# Antibody variants against a RelE/ParE family toxin

The antibody covered a largely helical face of its target, a type II toxin-antitoxin system RelE/ParE family toxin from Microbacteriaceae. On this surface, a cluster of arginines lay beside a hydrophobic patch, with acidic residues at the margins. The structures and effects on binding described here were a prediction model's best guesses, and none was measured.

Target sequence: MIQTFAENDTERVWQRVHVRKFGPDLQRIANRKLLILDAAETINDLRVPPGNRLEQLQGNRKDQHSIRVNDQWRICFTWTPAGPIDVEITDYH

Starting Fv: VH: EVQLVQSGAEVKKPGASVKVSCKASGYSFRKYQIHWVRQAPGQGLEWIGYILLSSLTTTYRRKFQGRVTMTADTSTSTVYMELSSLRSEDTAVYYCARLDVILYGSAYWGQGTLVTVSS VL: DVQVTQSPSSLSASVGDRVTITCRSSQSLRESDGVNYLSWYLHKPGKAPQLLIYEGSNRLSGVPDRFSGSGSGTDFTLTISSLQPEDFATYYCQQNFDYHGTFGQGTKVEIK

The two are predicted to dock like this:
């Protein structure tokens, strides 16, 4: 289960509350990806579906992973034994 | 083994309420959605709504908004659907189903609960 | 609200026949991630519905390979390549695109 969010706008997408900076398509897709993240028991569960394109981030963010929402946006998070923390919808650009 | 076991048949009068239970076993209860679907005699399947068990968020089809309430008891792994202000057209078999968030399909269904609304 | 409509409403067929059923949506069910949020179910009287196809074309594990789903966007097809005695049932498409799970009206497949 998701433990924490890194920003209020990501938490609002989780709650299905309108977020002005995100379009309705992005919010719907991100909500679905957040549901998959919430349901994951291990980091490897996130390799399915393969469109998630699970990645480990590099450098000082090597503790973080991301899954794809679309060509522009990803969901970044830190994986812990209790579940994902600091969950954030992040612009890939 | 995943199982969804529903409460028994009910007979109700118009204007009453009914509360159908769906007890889940064989999986991590809070990780899935439970959808409710009904079939009236001679009719097709009709989606009612769902409850997301991790947050207890609900979504109802517009025609049921205000008459349906879905709740859960996590200690007993049981979901409830309550339909109020019953009418004769609410006579149906009511199913609970588990939606998989990866498949976006419901592979596991309860056995169904017949609710009869008669004067 | 997203609506889905099936065609035909009923059909008569014999064992061994090829059967096609269509589902048309009032708007595209294809997300920008490339996934089509459309499922197919089989339903027999006195039994719970049975999932056959998810995401438009993916057969659920344990479903016979005579069942196939195709299509994208607004137009989807369920095909039964060689109808078996156990396949006489009512078939439903369901969309899961808009936070709702709307069903088509059903297609009854009857023995000729």
């Amino acid at each position: 289960m998701i433990q924490t969010f890194a920003e209020n706008d990501t938490e609002r997408v989780w709650q299905r509350v309108h977020v002005r900076k995100f379009g309705p398509d992005l919010q719907r897709i991100a909500n679905r990806k957040l549901l998959i993240l919430d349901a994951a028991e291990t980091i490897n569960d996130l390799r399915v579906p393969p469109g998630n394109r699970l990645e480990q981030l590099q450098g000082n963010r090597k503790d973080q992973h991301s899954i794809r929402v679309n060509d522009q946006w990803r969901i970044c998070f830190t994986w812990t034994p209790a579940g994902p923390i600091d969950v954030e919808i992040t612009d890939y650009h | 083994e995943v199982q969804l076991v529903q409460s028994g048949a009910e007979v109700k009068k118009p204007g009453a309420s009914v509360k159908v239970s769906c007890k889940a076993s064989g999986y991590s209860f809070r990780k899935y959605q439970i959808h409710w679907v009904r079939q009236a005699p001679g009719q097709g399947l009709e989606w009612i709504g769902y409850i997301l068990l991790s947050s207890l968020t609900t979504t109802y089809r517009r025609k049921f908004q205000g008459r349906v309430t879905m709740t859960a008891d996590t200690s007993t792994s049981t979901v409830y659907m309550e339909l109020s202000s019953l009418r004769s057209e609410d006579t149906a078999v009511y199913y609970c189903a588990r939606l998989d968030v990866i498949l976006y399909g419901s592979a596991y269904w309860g056995q169904g609960t017949l609710v009869t609304v008669s004067s | 609200d997203v609506q889905v409509t099936q065609s035909p409403s009923s059909l008569s067929a014999s064992v061994g026949d090829r059967v096609t059923i269509t589902c048309r949506s009032s708007q595209s069910l294809r997300e920008s991630d490339g996934v089509n949020y459309l499922s197919w179910y089989l339903h027999k009287p006195g039994k719970a519905p049975q999932l056959l196809i998810y995401e438009g074309s993916n057969r659920l594990s344990g479903v016979p390979d005579r069942f196939s789903g195709s299509g994208s966007g607004t137009d989807f097809t369920l095909t039964i390549s060689s109808l078996q005695p156990e396949d006489f049932a009512t078939y439903y498409c369901q969309q899961n695109f808009d936070y709702h799970g709307t069903f088509g009206q059903g297609t009854k497949v009857e023995i000729k």

Binder residues are marked heavy or light, and all others belong to the target. Numbering is sequential along each chain, not by an antibody scheme. Each variant was made from, and compared with, the best design so far, called the baseline.

1. In the presence of heavy S54->R and light Y99->R, predicted binding appeared greatly diminished. Heavy S54 had hydrogen-bonded to target D38, and light Y99 had rested against R16, R28 and N31. The variant could not be placed reliably, so repulsion between light R99 and the target's arginines was only a possible cause.

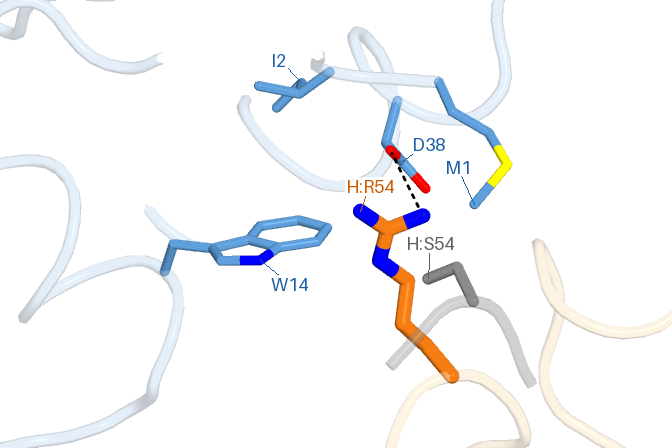
Heavy S54->R is shown with the old side chain in gray, the new one in orange, and target M1, I2, W14 and D38 in blue. These views use one predicted model apiece and draw its polar contacts as dashes; the text goes by what most predictions agree on, which may be fewer bonds.

2. The heavy T59->Y and heavy I102->M changes seemed to hurt predicted binding. The tyrosine lost the threonine's hydrogen bond to target R16 and found no lasting replacement. The methionine kept V48 and P49 and added I36, so the lost bond was a plausible, though unisolated, cost.

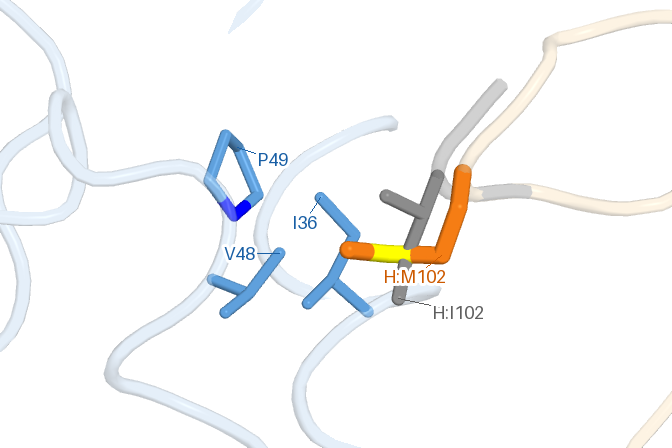
Heavy I102->M is shown with target I36, V48 and P49.

3. After heavy I102->Y and light E31->D, the antibody was predicted to bind about as before, and the baseline stayed. The tyrosine kept target P49 and exchanged V48 for I36. The shorter aspartate retained the salt bridges to R28 and R32 but sat near the similarly charged D25. Gains and costs may have cancelled.

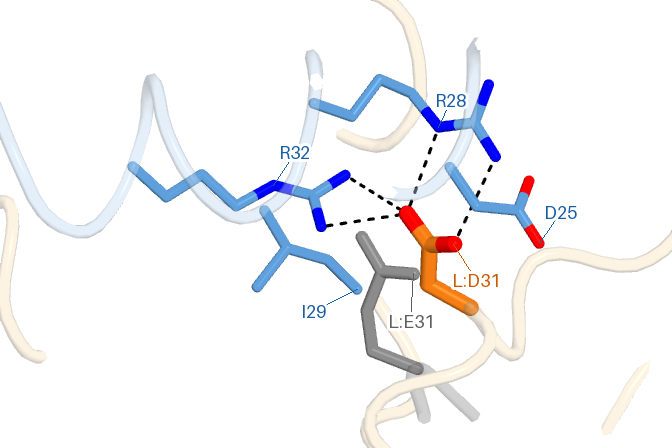
Light E31->D is shown with target D25, R28, I29 and R32.

4. As a result of heavy V101->F and light F97->W, computed affinity decreased sharply. The valine had fitted against target L35 and I36, while light F97 had lain on R28 and hydrogen-bonded to R32 through its backbone. Larger side chains may have crowded the helix, but no trustworthy structure emerged to show this.

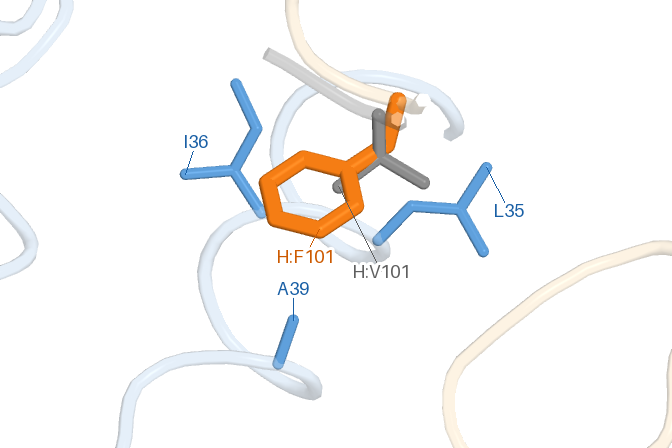
Heavy V101->F is shown with target L35, I36 and A39.

5. In this binder, heavy Y104->T and light F97->S greatly reduced modelled binding. The original rings had lain against target R32 and R28, respectively, and the variant's position on the target was uncertain. Aromatic rings offer arginine a broad surface, which the small hydroxyl side chains probably could not replace.

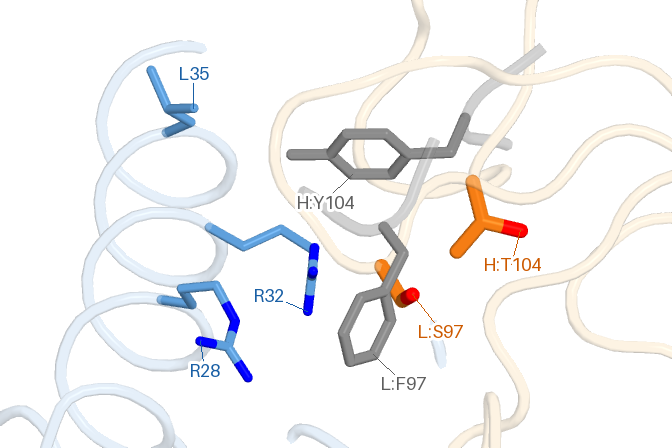
Light F97->S and heavy Y104->T are shown with target R28, R32 and L35.

6. With light E31->D and light H100->Q present, predicted binding appeared greatly enhanced, and this variant became the baseline. Light D31 still touched target I29 but lacked the salt bridges to R28 and R32, and light position 100 had no stable contact before or after. Elsewhere, light S32 gained hydrogen bonds to D25, the backbone bond to R32 passed from light F97 to heavy I102, and light Y99 left R28. The benefit may have come from this rearrangement, though neither mutation could be credited alone.

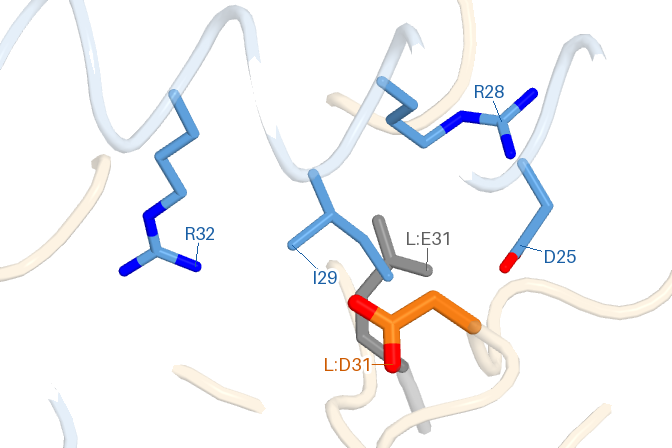
Light E31->D is shown beside target D25, R28, I29 and R32.

7. The heavy I102->L and light Y99->K changes seemed to hurt modelled binding badly. The isoleucine had nestled among target I36, V48 and P49, and the tyrosine against R16 and N31. No dependable complex was obtained. Lysine near R16 may have been repelled, and leucine's different branching may have fitted less well.

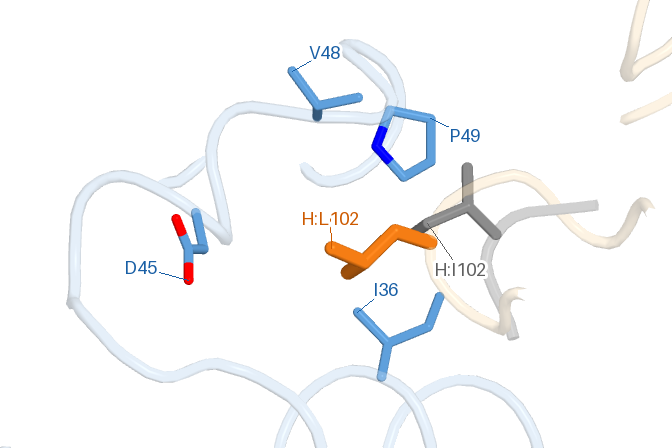
Heavy I102->L is shown with target I36, D45, V48 and P49.

8. After heavy S54->Q and heavy I102->F, the antibody was expected to bind far more loosely. The glutamine preserved the hydrogen bond to target D38. The phenylalanine touched I36 and A39 but lost V48, P49 and the backbone bond to R32, suggesting that the ring fitted this patch poorly. Heavy L52 also came away from W14.

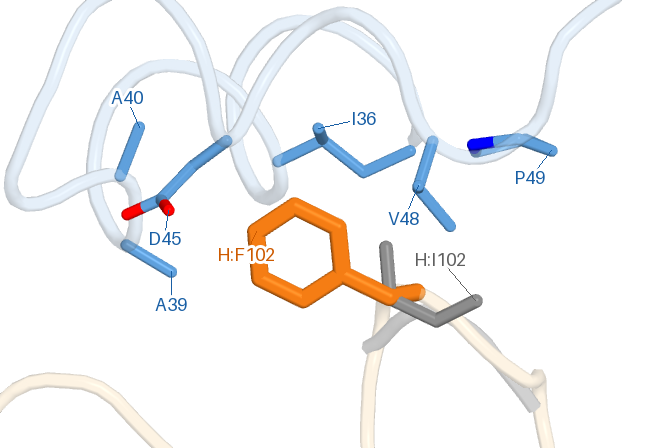
Heavy I102->F is shown with target I36, A39, V48 and P49.

9. As a result of heavy L52->Y and light Y99->D, predicted affinity fell steeply. Heavy Y52 gave up target W14 and hydrogen-bonded to D38, while light D99 replaced aromatic packing with a salt bridge to R16. The antibody shifted, breaking hydrogen bonds from heavy Y50 to R16 and from heavy I102 to R32. The new polar pairings apparently did not repay that disruption.

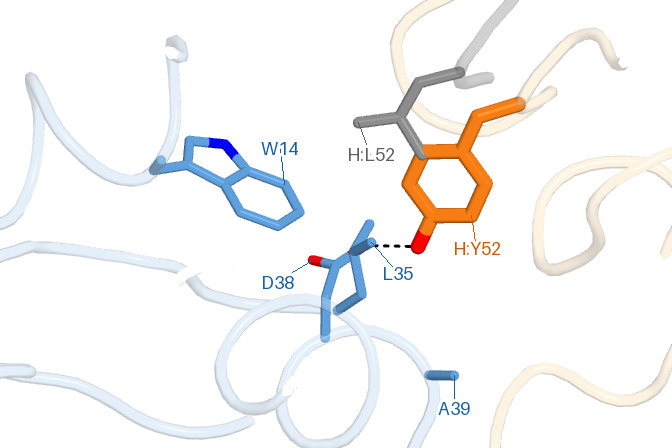
Heavy L52->Y is shown with target W14, L35, D38 and A39.

10. In this binder, heavy S55->I and heavy G105->A boosted computed binding, and both joined the baseline. The serine had made no lasting contact, whereas isoleucine reached target W14 and Q15, plausibly burying more nonpolar surface. Heavy position 105 still had no steady partner, though alanine may have stiffened its loop. Heavy K31 and heavy Y32 gained contacts with A39, while heavy L52 lost W14 and heavy S54 lost M1 and D38.

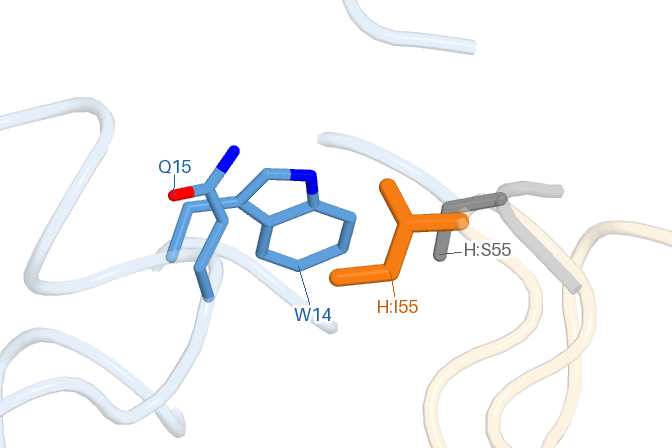
Heavy S55->I is shown with target W14 and Q15.

11. In the presence of heavy Q33->L and light Y99->F, modelled binding appeared diminished. Leucine settled against target L35, which the glutamine had only grazed, and phenylalanine kept R16 and N31 while adding R28. These local contacts did not explain the decline. Losses elsewhere may have mattered, including the bond from heavy K31 to the A39 backbone and the contact of heavy I55 with Q15.

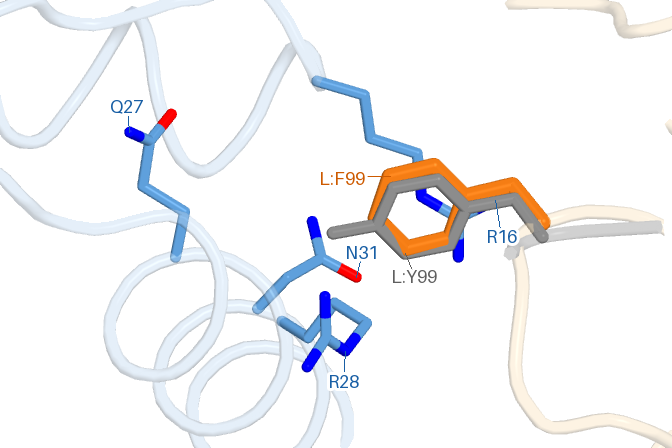
Light Y99->F is shown with target R16, Q27, R28 and N31.

12. The heavy L52->H and light N96->E changes seemed to help predicted binding, and both were carried forward. The leucine had only brushed target L35, whereas the histidine ring lay against W14. Heavy S54 regained its hydrogen bond to D38, and heavy Y104 bonded to R16 and met L35. Light E96, like the asparagine, made no persistent contact, though its charge may have suited the arginine-rich surface from a distance.

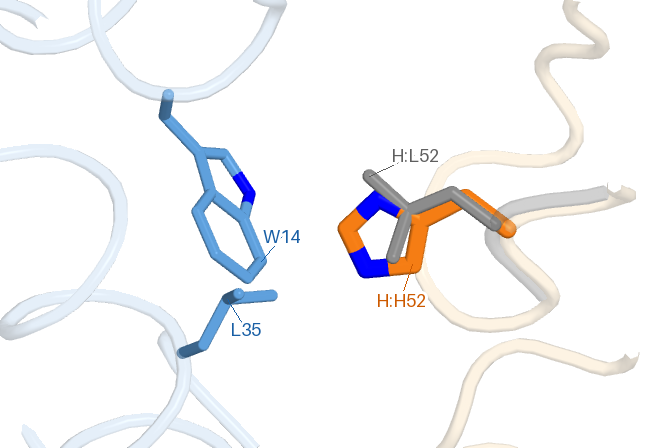
Heavy L52->H is shown with target W14 and L35.

13. After heavy K31->L and light Y37->V, the antibody was predicted to bind much more loosely. The lysine had touched target M1 and A39 and hydrogen-bonded to the backbone of A39 and A40, which a leucine side chain cannot do. The tyrosine had leaned on R28, perhaps beyond valine's reach. The new complex was too uncertain to confirm either explanation.

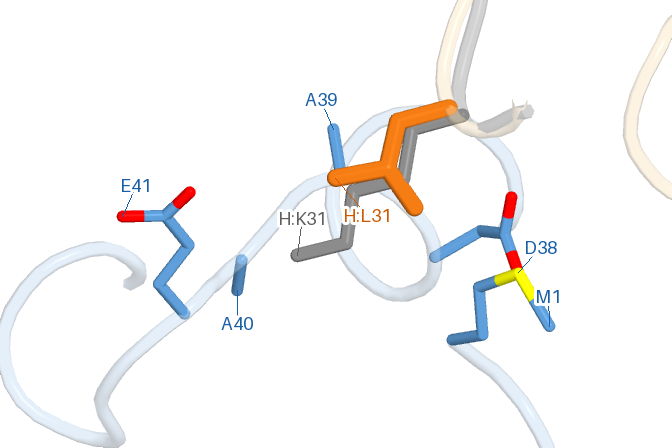
Heavy K31->L is shown with target M1, A39, A40 and E41.

14. As a result of heavy L103->P and light Y37->W, computed affinity decreased. Tryptophan kept target R28 and added R32, while heavy position 103 traded a glancing contact with R32 for one with A39. Heavy V101 lost L35, heavy Y32 lost A39, and heavy K31 exchanged its bond to A40 for a salt bridge with E41. Proline's rigid backbone may have distorted CDR-H3.

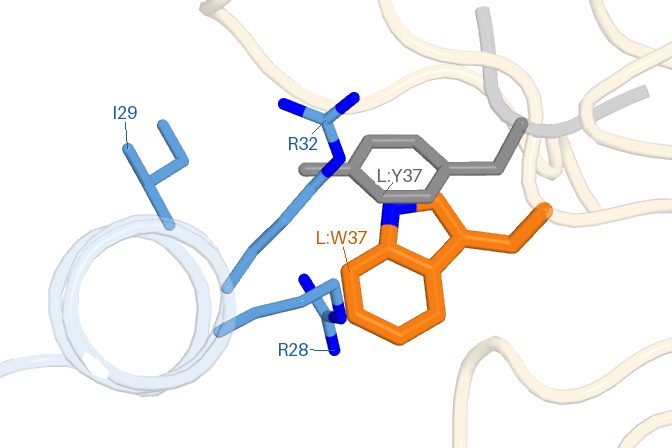
Light Y37->W is shown with target R28, I29 and R32.

15. In this binder, heavy Q33->E and heavy I102->Y reduced predicted binding. The glutamate formed a salt bridge with target R16, but heavy Y104 turned from R16 and L35 to R28. Heavy Y102 kept I36 and the backbone bond to R32 while losing V48 and P49. The lost packing may have outweighed the added charge pair.

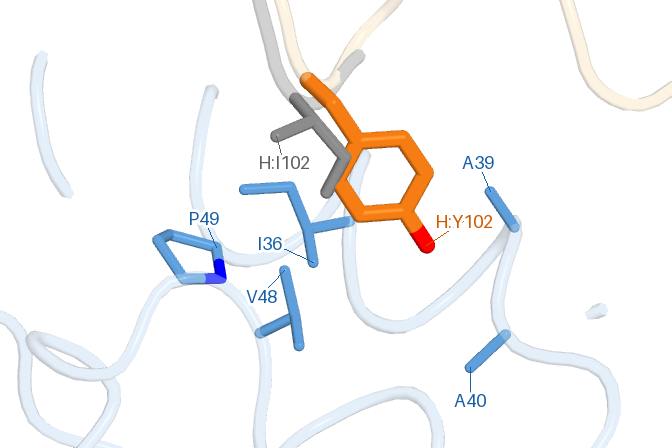
Heavy I102->Y is shown with target I36, A39, V48 and P49.

16. With light Y37->R and light F97->L present, computed binding appeared diminished. The new arginine brought its positive charge close to target R32, probably an unfavorable pairing. The leucine still touched R28 but lacked the backbone hydrogen bond to it, and light S32 lost its bonds to D25.

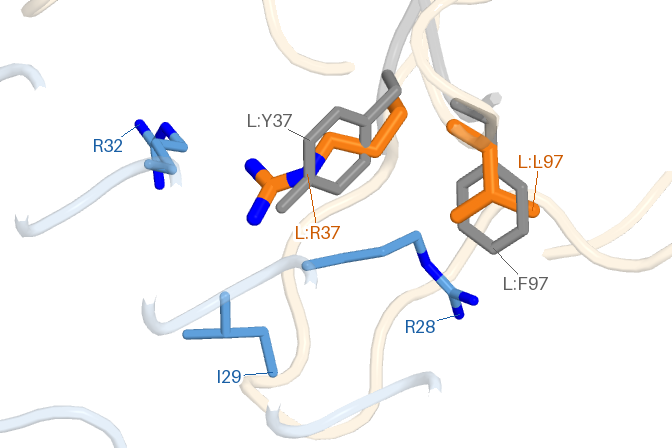
Light Y37->R and light F97->L are shown with target R28, I29 and R32.

17. The heavy I55->F and heavy Y104->W changes seemed to hurt predicted binding severely. Phenylalanine kept target W14 and Q15, and tryptophan kept R32 and L35 but lost the hydrogen bond to R16. Heavy Y32 slipped off A39, and heavy I102 off P49. Extra bulk may have displaced these neighbors, though the contacts only partly explained so large a drop.

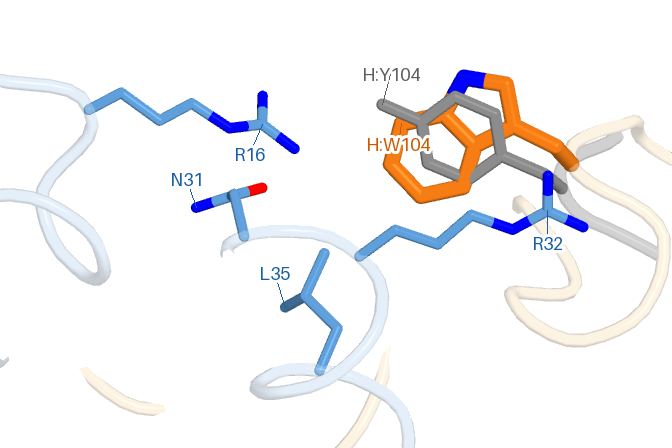
Heavy Y104->W is shown with target R16, N31, R32 and L35.

18. After heavy I102->F and light Y37->L, the antibody was expected to bind far less tightly. As in variant 8, phenylalanine lost target V48, P49 and the backbone bond to R32, this time lying against I36, A39 and D45. The leucine touched R32 instead of R28, and heavy Y104 lost its bond to R16. The repeated losses again suggested a poor fit for the ring.

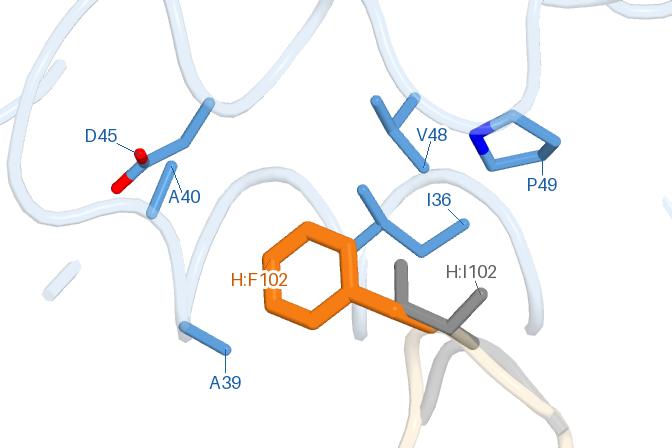
Heavy I102->F is shown with target I36, A39, D45, V48 and P49.

The best design overall was variant 12, which was predicted to bind far better than the start, with a confidently modelled interface. It carried heavy L52->H, S55->I and G105->A, together with light E31->D, N96->E and H100->Q.

Final Fv: VH: EVQLVQSGAEVKKPGASVKVSCKASGYSFRKYQIHWVRQAPGQGLEWIGYIHLSILTTTYRRKFQGRVTMTADTSTSTVYMELSSLRSEDTAVYYCARLDVILYASAYWGQGTLVTVSS VL: DVQVTQSPSSLSASVGDRVTITCRSSQSLRDSDGVNYLSWYLHKPGKAPQLLIYEGSNRLSGVPDRFSGSGSGTDFTLTISSLQPEDFATYYCQQEFDYQGTFGQGTKVEIK

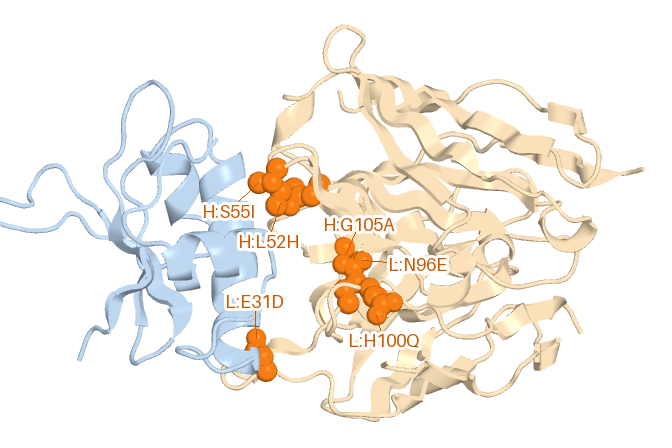
The whole final complex is shown with the target in pale blue, the binder in pale orange, and side chains that differ from the start as orange spheres.

The predictions favored branched aliphatic side chains on the target's hydrophobic surfaces: heavy V101 on L35 and I36, heavy I102 on I36, V48 and P49, and heavy I55 beside the ring of heavy H52 on W14. On the arginines they favored aromatics, with heavy Y104 against R32, light Y37 and light F97 against R28, and light Y99 against R16, which also hydrogen-bonded to heavy Y50 and heavy Y104. Polar residues completed the interface. Heavy K31 bonded to the backbone of A39 and A40, heavy S54 to D38 and light S32 to D25, while light D33 and light E55 formed salt bridges with R68 and R32, respectively.

Because mutations came in pairs, preferences at single positions remained inferences. On that footing, the predictions argued against adding positive charge near the arginines, replacing the aromatics that lay on them, or putting bulkier rings into CDR-H3. They favored modest changes around a preserved core over new salt bridges gained at the expense of packing and hydrogen bonds.